# Notebook: a nanobody against UPF0301 protein CMH56_10225

The target is UPF0301 protein CMH56_10225 from Myxococcia, and the binder is a nanobody. Structures and binding outcomes here are all computed; none has been measured. Residues are numbered sequentially along each chain shown, not by an antibody scheme.

Target sequence: MDADLKQNTPQPGFLIAPPSLQDPNFKEAVVIICVQESEGAMGFVLNRPSGLQLHAILKDLEINPKVKDREVLAGGPVSNYAGFVLYEHPPDEPLAPGLFVSETVSITPSLEVLERAALDQMPGRFELLLGYAGWGPGQLENEMKKGGWLHCEYEPELLFDVPVDKRWEEIFSRMGFSPLAFMNVPGGAQA

Starting binder sequence: QVQLQESGGGLVQPGGSLRLSCAASGSIFSHDWVGWYRQAPGKQREPVAISPSETFTYYAEPVKGRFTISRDNAQNKVYLQMNSLKPEDTAVYYCWLIDAEKRPYSWGQGTQVTVSS

Co-folded model of the target and the binder:
Amino acid sequence: MDADLKQNTPQPGFLIAPPSLQDPNFKEAVVIICVQESEGAMGFVLNRPSGLQLHAILKDLEINPKVKDREVLAGGPVSNYAGFVLYEHPPDEPLAPGLFVSETVSITPSLEVLERAALDQMPGRFELLLGYAGWGPGQLENEMKKGGWLHCEYEPELLFDVPVDKRWEEIFSRMGFSPLAFMNVPGGAQA
Amino acid sequence: QVQLQESGGGLVQPGGSLRLSCAASGSIFSHDWVGWYRQAPGKQREPVAISPSETFTYYAEPVKGRFTISRDNAQNKVYLQMNSLKPEDTAVYYCWLIDAEKRPYSWGQGTQVTVSS
């Protein structure tokens, strides 16, 4: 079953908080959008440390890890007690039901997948995210119209190849903007 | 581990409707992810509809606007309402459920849907 899942999910994009966005949940956030439908949108923040270590979480789950420790990310304010594994897999062969980010990257709340990750049994790289970000019907679209978010198409190298603390700066620079240009705009186009 | 059993499949003419049901042996909570996928003869399984919590829904492009996923948590059931059915919707339909707090995830045995003139 798991190896036979077809990718029909749309390619997600990145939302990037402009420097003017001051909501503490999303200040300088890079968000991967996994669902964007008329009923609402769902995404995960990719550059916010949670303050929790992977091994501490695994200890509470009684899993003895075979991977190096790392900080777990805060994926967003909704259900921030729940874990989601963002992970690489062979094309169209996710390890569990879930949402496709791309043909080779998926996200799932499956504890079975987290256990595989902890035991160094993943086909590629992974991150553990706590919680998610949600938008109601039309909310994300309206925020984008008001300049509250910048959008960048999904790029595989921007997901795992950029250190967490450099993701916002790298993506923002790739879009051709300097974060400093927004810091000095008096009363201008705020996010 | 929650056990899942699909029902409601059958033979239907193009343009018709069916309602698939998936009965769970245990509780379905609002934070559980549920979904449906299908497998046509000679093809790989593909996602159809996903509810990644009670609040959100995702539909694969071929079924968008025609299919609706829903839940009845009080009855421990997940549904797939299928309208305006087409021959290319012919497949075995499987439901799945992930309780993020329990292991392992669950999926059902499947129910056949055949759309034929």
């Amino acid at each position: 079953m798991d190896a036979d899942l077809k990718q029909n999910t749309p390619q997600p994009g990145f939302l990037i908080a402009p420097p003017s966005l001051q909501d503490p949940n999303f200040k300088e956030a890079v968000v991967i959008i996994c669902v964007q439908e008329s009923e609402g949108a769902m995404g995960f923040v990719l550059n916010r440390p949670s303050g929790l270590q992977l091994h501490a979480i695994l200890k509470d789950l009684e899993i003895n890890p075979k991977v190096k420790d790392r900080e777990v990310l805060a994926g967003g304010p909704v259900s921030n007690y729940a874990g989601f594994v963002l992970y690489e897999h062979p094309p169209d062969e996710p390890l569990a039901p879930g949402l496709f980010v791309s043909e080779t990257v998926s996200i799932t709340p499956s504890l079975e997948v987290l256990e595989r990750a902890a035991l160094d049994q993943m086909p590629g790289r992974f991150e553990l995210l706590l919680g998610y970000a949600g938008w109601g019907p039309g909310q994300l679209e309206n925020e984008m119209k008001k300049g509250g978010w910048l959008h960048c198409e999904y790029e595989p190298e921007l997901l795992f190849d950029v250190p967490v603390d450099k993701r916002w700066e790298e993506i923002f620079s790739r879009m051709g903007f300097s974060p400093l240009a927004f810091m000095n705009v008096p009363g201008g186009a705020q996010a | 581990q929650v056990q899942l059993q699909e029902s409601g499949g059958g033979l239907v003419q193009p343009g018709g409707s069916l309602r698939l049901s998936c009965a769970a042996s245990g509780s379905i909570f609002s934070h559980d992810w549920v979904g449906w996928y299908r497998q046509a003869p000679g093809k790989q399984r593909e996602p159809v509809a996903i509810s990644p919590s009670e609040t959100f829904t995702y539909y694969a492009e071929p079924v968008k606007g025609r299919f609706t996923i829903s839940r009845d948590n009080a009855q421990n059931k997940v549904y797939l309402q299928m309208n305006s059915l087409k021959p290319e919707d012919t497949a075995v339909y499987y439901c799945w459920l992930i309780d993020a707090e329990k292991r392992p995830y669950s999926w059902g045995q499947g129910t056949q849907v055949t759309v034929s003139s």

## The site

The binder sits on a largely hydrophobic patch of the target, with M42, F84, L99, P97 and P109 among its main features. Polar and charged groups lie around it, including E37, E39, S110, Y132 and E112.

In the starting model, binder W33 (CDR1) packs against F84, G98, L99 and P109. From CDR2, I50 meets L99, P52 meets M42 and L99, and F56 covers G40, A41, M42 and Y132. From CDR3, W96 lies on P97, while I98 touches P97, P109 and S110. Two salt bridges, binder K64 to target E37 and binder R103 to target E115, add charge pairing.

Each design below changes the parent sequence, meaning the best design so far.

## A100D + Y105F

Both replacements are in CDR3. A100 only grazes target P109 and L111. Y105 hydrogen-bonds through its side chain to the backbone of L95 and packs on A96, P97 and E112.

The A100D + Y105F variant is predicted to bind the target much worse, so the parent sequence stays as it was. D100 only grazes L111. F105 keeps the packing but, lacking a hydroxyl, loses the hydrogen bond. That loss, or a charge placed near L111, may explain the drop; the pair cannot be separated.

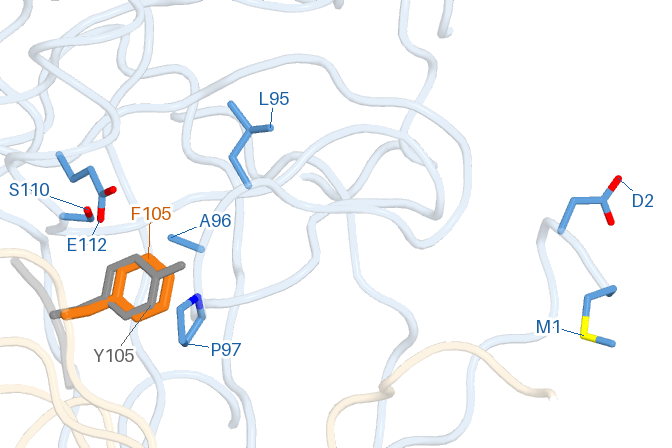
Close-up of Y105F near target residues A96, P97 and E112, with the old side chain gray, the new one orange and the target's residues blue. Each close-up shows one of several predicted models, with close polar atoms joined by dashes; the discussion ignores those that don't recur across predictions.

## H31D + Y58K

H31 (CDR1) has no steady contact with the target. Y58 (CDR2) hydrogen-bonds through its side chain to the backbone of N8 and T9, and packs on T9 and P10.

The H31D + Y58K change seems to help, by prediction, and both replacements enter the parent sequence. D31 now comes near target Y81. K58 leaves the N-terminal segment, hydrogen-bonds to the backbone of C34 and packs on V35. Nearby, I50 gains G98 and T57 gains a hydrogen bond to E39. Lysine plausibly suits this spot because it pairs a long greasy chain with a polar end, but the gain belongs to the pair.

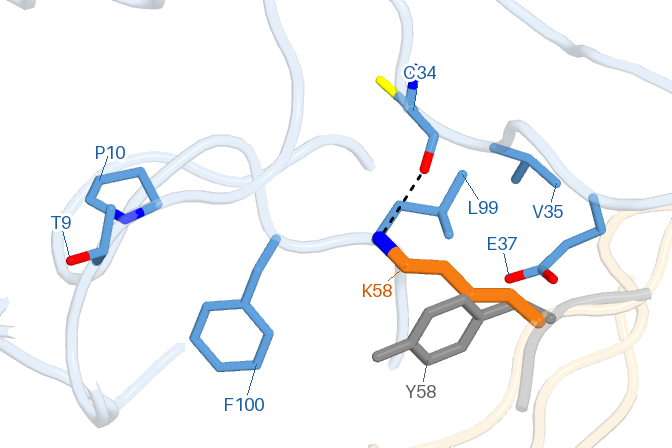
Close-up of Y58K, with target residues T9, P10, C34 and V35 among those drawn.

## F56L

F56 (CDR2) packs on target G40, A41, M42 and Y132.

In the presence of F56L, predicted binding to the target appears unaffected, and the parent sequence keeps F56. L56 still covers G40, A41 and M42 but gives up Y132, and the T57 hydrogen bond to E39 disappears. Leucine is also hydrophobic, which may be enough here.

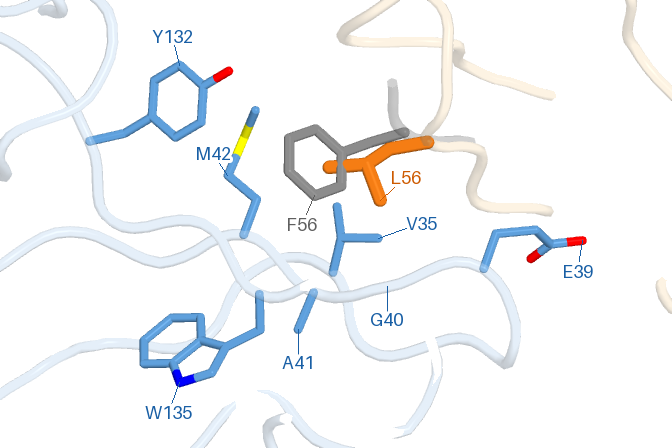
Close-up of F56L, with target residues G40, A41, M42 and Y132 among those drawn.

## P52E

P52 (CDR2) packs on target M42 and L99.

Modelled scoring of P52E against the target places it far below the parent sequence, which is retained. The model does not settle on a trustworthy placement for E52, so its new contacts cannot be read. A likely reason for the loss is that a negative charge is a poor match for hydrophobic M42 and L99.

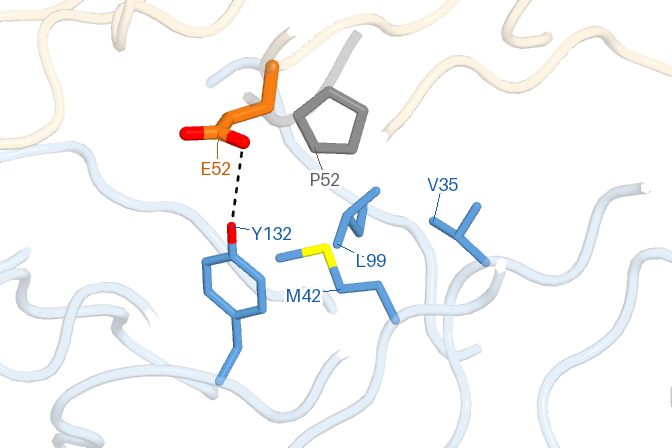
Close-up of P52E, with target residues V35, M42, L99 and Y132 drawn.

## E101D

E101 (CDR3) makes no steady contact with the target in this parent.

E101D is predicted to leave binding to the target unchanged, and E101 stays. D101 makes no steady contact either. The replacement keeps the negative charge and only shortens the side chain, so a flat result is unsurprising.

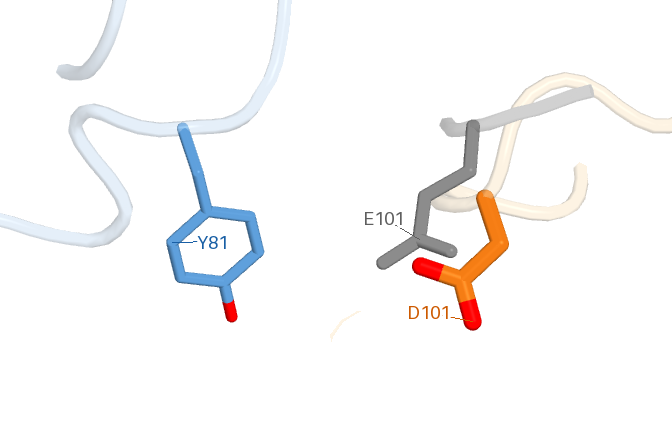
Close-up of E101D, with target residue Y81 drawn.

## S53A + W96Q

S53 (CDR2) grazes target Y132, and W96 (CDR3) packs on P97.

The S53A + W96Q variant is predicted to bind the target worse, and neither replacement is kept. A53 still grazes Y132 and Q96 still rests on P97. K58 gains packing on L99, while I50 loses G98. Glutamine offers P97 a smaller, more polar surface than tryptophan, a plausible cost, though S53A may contribute.

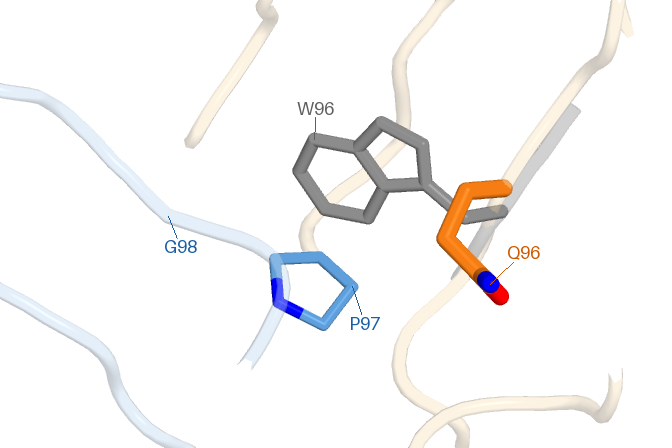
Close-up of W96Q, with target residues P97 and G98 drawn.

## Y105E

In the current parent, Y105 packs on target A96, P97 and E112, without its earlier hydrogen bond to L95.

The Y105E change seems to help, according to the model, and E105 joins the parent sequence. E105 hydrogen-bonds to S110 and still packs on E112, but leaves A96 and P97. F56 gains V35, while T57 loses its bond to E39. The new polar contact with S110 may outweigh the proximity of two like charges, E105 and target E112. The contacts alone do not settle that balance.

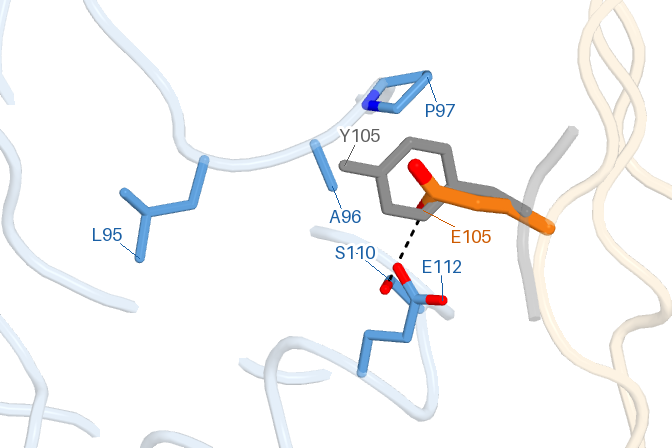
Close-up of Y105E, with target residues A96, P97, S110 and E112 among those drawn.

## W96F

W96 again packs on target P97, and here it is replaced alone.

In the presence of W96F, binding to the target appears diminished in the prediction, and W96 stays. F96 still packs on P97. Y37 gains a hydrogen bond to the backbone of G98, P47 reaches F100 and K58 reaches L99, but W33 loses M42 and I98 loses S110. Phenylalanine is aromatic but smaller, so the size of tryptophan may matter here.

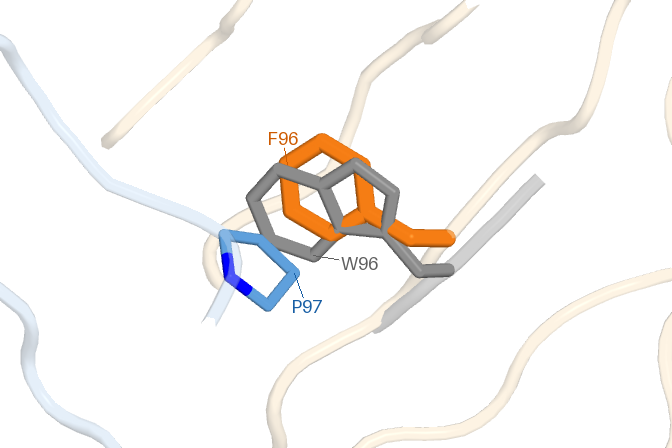
Close-up of W96F, with target residue P97 drawn.

## R103G

R103 (CDR3) began with a salt bridge to target E115, but in the current parent it has no steady contact.

Computed scoring of R103G against the target places it above the parent sequence, so G103 is carried forward. G103 itself only grazes L111. Elsewhere, S53 gains a hydrogen bond to Y132 and E105 packs on S110. The direct contacts explain little; perhaps dropping a bulky, charged side chain that was not engaged lets its neighbours settle.

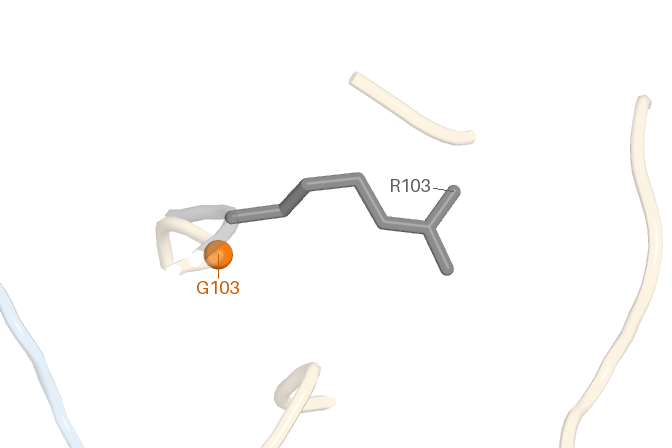
Close-up of R103G, with no target residue close enough to be drawn.

## G103W

G103 grazes target L111, and this replacement puts a large aromatic ring at the same position.

G103W is predicted to weaken binding to the target severely, and G103 stays. W103 packs on L61, A82, G83, L111 and L114, and its backbone hydrogen-bonds with that of L111. Yet S53 loses its bond to Y132, I98 loses P97 and E105 loses its packing on S110. The bulk of tryptophan may disturb the surrounding interface more than its own contacts repay.

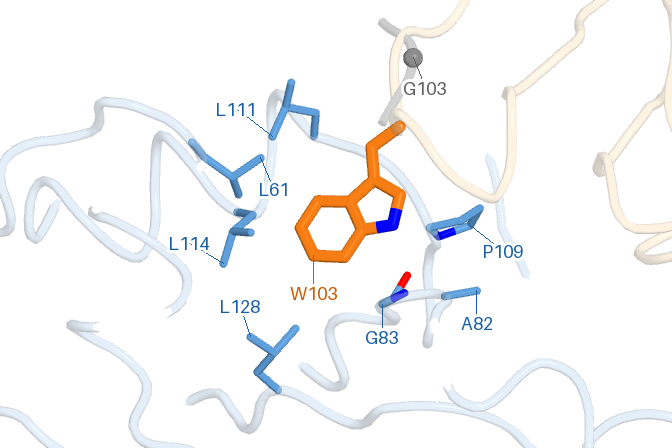
Close-up of G103W, with target residues L61, A82, L111 and L114 among those drawn.

## F56L in the current parent

F56 now packs on target V35, G40, A41, M42 and Y132, so the replacement meets a somewhat fuller set of contacts than before.

The F56L variant is predicted to bring no gain and no loss, and F56 remains. L56 keeps G40 and M42 only, and the S53 hydrogen bond to Y132 goes. As before, a smaller hydrophobic side chain appears sufficient, although the lost contacts would not have suggested so even a result.

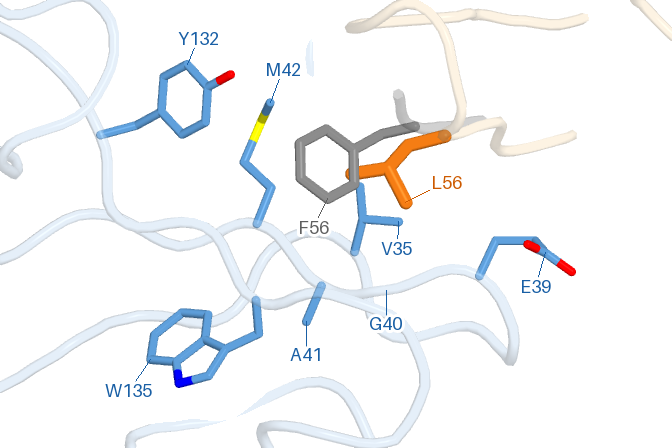
Close-up of F56L in the current parent, with target residues V35, G40, M42 and Y132 among those drawn.

## E105D

E105 now hydrogen-bonds to target S110, packs on S110 and E112, and makes a backbone hydrogen bond to E112, with its charge still close to that of E112.

The E105D change seems to hurt in the prediction, and E105 stays. D105 merely grazes P97. K58 gains packing on L99 and a hydrogen bond to the backbone of F100, and Y37 bonds to the backbone of G98. In exchange, I50 loses G98, S53 loses its bond to Y132 and I98 loses P97. Aspartate has the same charge on a shorter side chain, so reach is the probable difference.

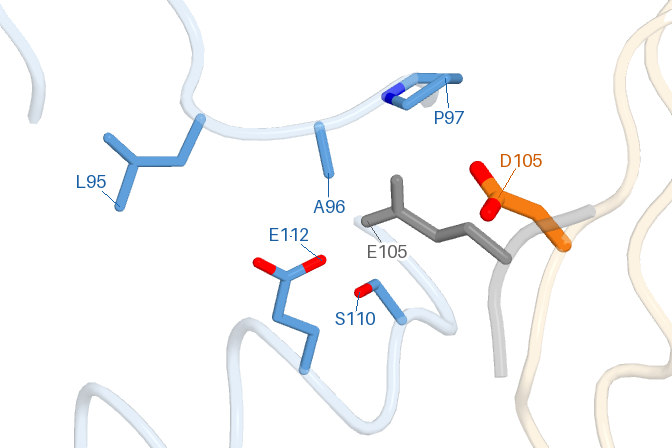
Close-up of E105D, with target residues P97, S110 and E112 among those drawn.

## A100E

A100 grazes target A82 and G83.

In the presence of A100E, binding to the target appears unaffected, as far as the model can tell, and A100 stays. E100 hydrogen-bonds to S79 and packs on A82 and F84, while S53 loses its hydrogen bond to Y132. These gains and losses may offset each other.

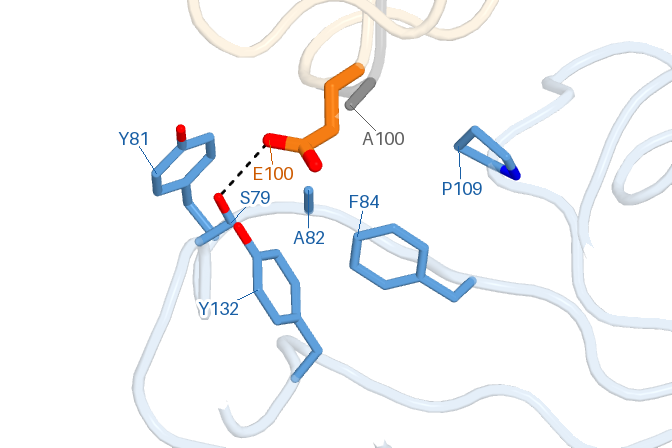
Close-up of A100E, with target residues S79, A82, F84 and Y132 among those drawn.

## F29S + E105T

F29 (CDR1) has no steady contact with the target. E105 has the S110 and E112 contacts already described.

Scoring of F29S + E105T against the target places it below the parent sequence in predicted binding, and neither replacement is kept. S29 also makes no steady contact. T105 packs on P97 and bonds to E112 through both side chain and backbone, but gives up S110; S53 also loses its bond to Y132. P104 gains packing on E112. Threonine removes the like charge near E112, yet that brings no net benefit here. Losing S110 may matter, though F29S could also contribute.

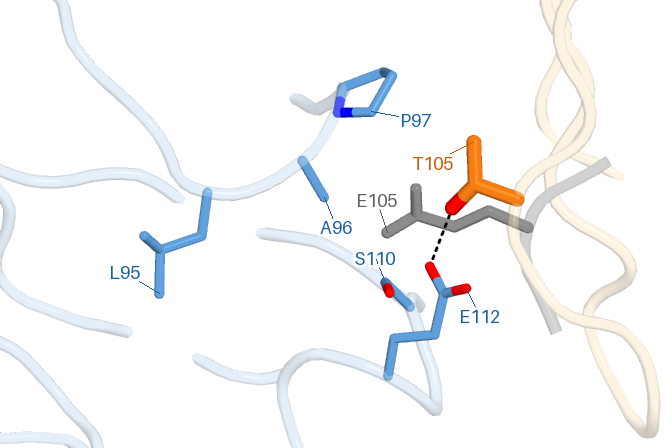
Close-up of E105T, with target residues P97, S110 and E112 among those drawn.

## K102T + P104T

Both CDR3 residues sit at the edge of the contact: K102 grazes target L111 and P104 grazes E112.

K102T + P104T leaves predicted binding to the target unchanged, and the parent sequence stands. T102 and T104 both graze L111. E105 loses its packing on E112 and its backbone hydrogen bond there, without a visible penalty. The slight contacts at 102 and 104 fit a tolerant edge.

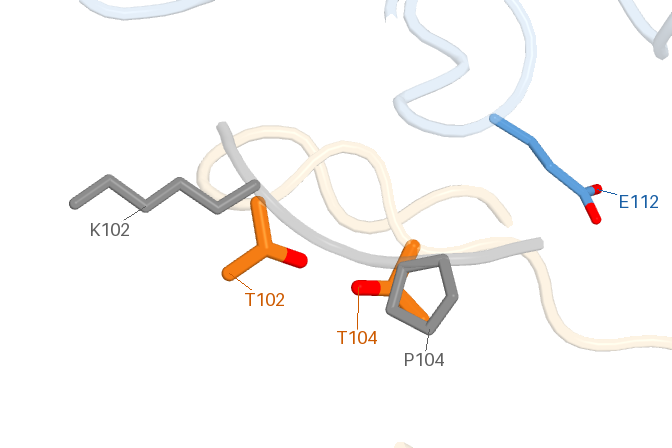
Close-up of K102T and P104T, with target residue E112 drawn.

## E101P + E105F

E101 now packs on target Y81, and E105 holds S110 and E112.

The E101P + E105F variant is predicted to bind the target far worse, so both glutamates stay. P101 only grazes A82 and G83. F105 packs on A96, P97 and E112 and keeps the backbone hydrogen bond to E112, but its side chain cannot hydrogen-bond to S110. That missing polar contact is a reasonable suspect, though the loss of E101 may weigh as much.

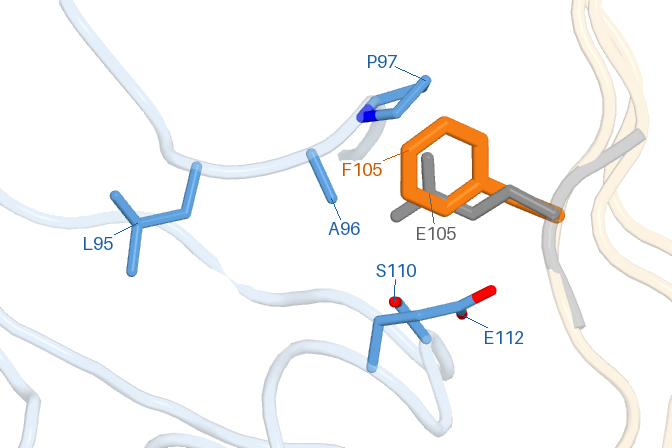
Close-up of E105F, with target residues A96, P97, S110 and E112 among those drawn.

## T55A + I98G

T55 (CDR2) grazes target E39. I98 (CDR3) packs on P97, P109 and S110.

The T55A + I98G change seems to hurt badly, by prediction, and neither replacement is kept. A55 still grazes E39, but G98 only grazes P109. Y37 bonds to the backbone of target G98, K58 reaches L99 and W96 reaches P109. Against that, W33 loses M42, I50 loses target G98 and E105 loses its bond to S110. Removing the hydrophobic side chain at 98 probably costs much of this, although T55A was present too.

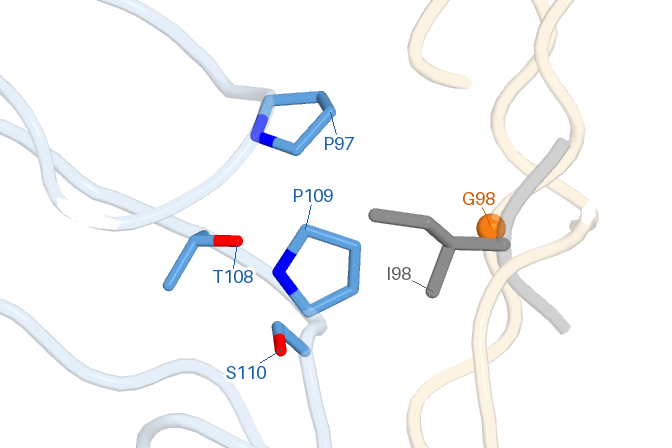
Close-up of I98G, with target residues P97, P109 and S110 among those drawn.

## A100I

A100 still only grazes target A82 and G83.

In the presence of A100I, predicted binding to the target appears unaffected, and A100 stays. I100 packs on Y81, A82 and P109, but E105 loses its packing on S110 and E112 and its backbone bond to E112. The added hydrophobic contact may simply be balanced by those losses.

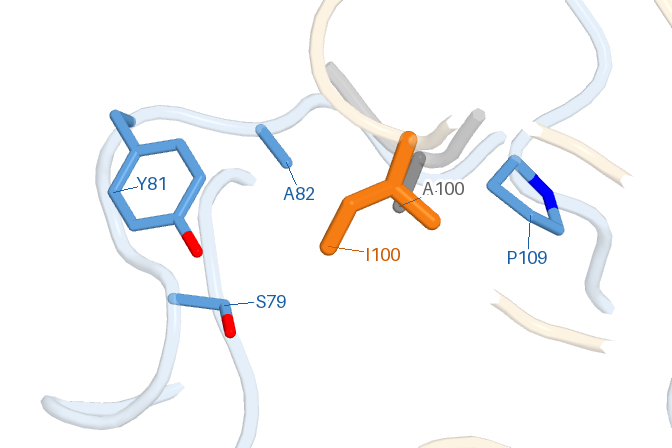
Close-up of A100I, with target residues S79, Y81, A82 and P109 drawn.

## The best design

The best design carries H31D, Y58K, R103G and Y105E. It is predicted to bind far better than the starting design, and its interface is modelled with confidence.

Final binder sequence: QVQLQESGGGLVQPGGSLRLSCAASGSIFSDDWVGWYRQAPGKQREPVAISPSETFTKYAEPVKGRFTISRDNAQNKVYLQMNSLKPEDTAVYYCWLIDAEKGPESWGQGTQVTVSS

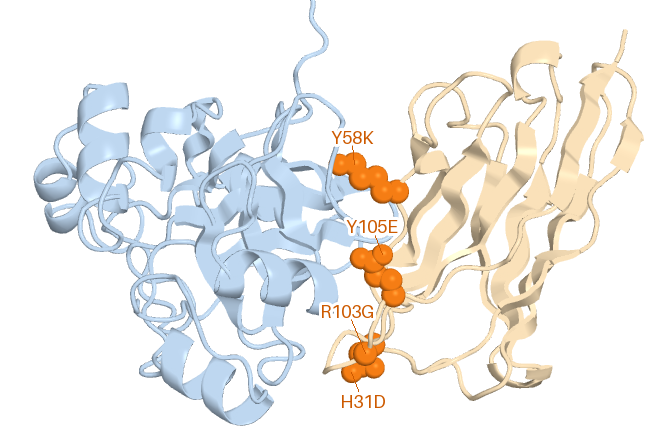
The whole final complex, with the target pale blue, the binder pale orange and the side chains that differ from the start shown as orange spheres.

## What this target wants from a binder

The predictions favor a hydrophobic core with a few well-placed polar contacts. Position 96 favors tryptophan over target P97: phenylalanine alone lowers predicted binding, and glutamine does so alongside S53A. Position 98 appears to need a hydrophobic side chain against P97 and P109, though I98G was tried only with T55A. Position 52 should stay uncharged over M42 and L99, where proline serves well and glutamate does not. Position 56 accepts phenylalanine or leucine.

Position 105 favors glutamate, which can reach S110. Aspartate, with the same charge, is too short to keep that contact, and threonine and phenylalanine fared worse in combined edits. Lysine at 58 looks useful for the backbone of C34 and for V35, but it shares its credit with H31D.

Position 103 favors glycine over arginine or tryptophan, a warning that more contacts do not guarantee a better prediction. Position 100 tolerates glutamate and isoleucine without gain. The features to avoid are charge over the M42 and L99 patch, bulk at 103, and a shortened or nonpolar side chain at 105.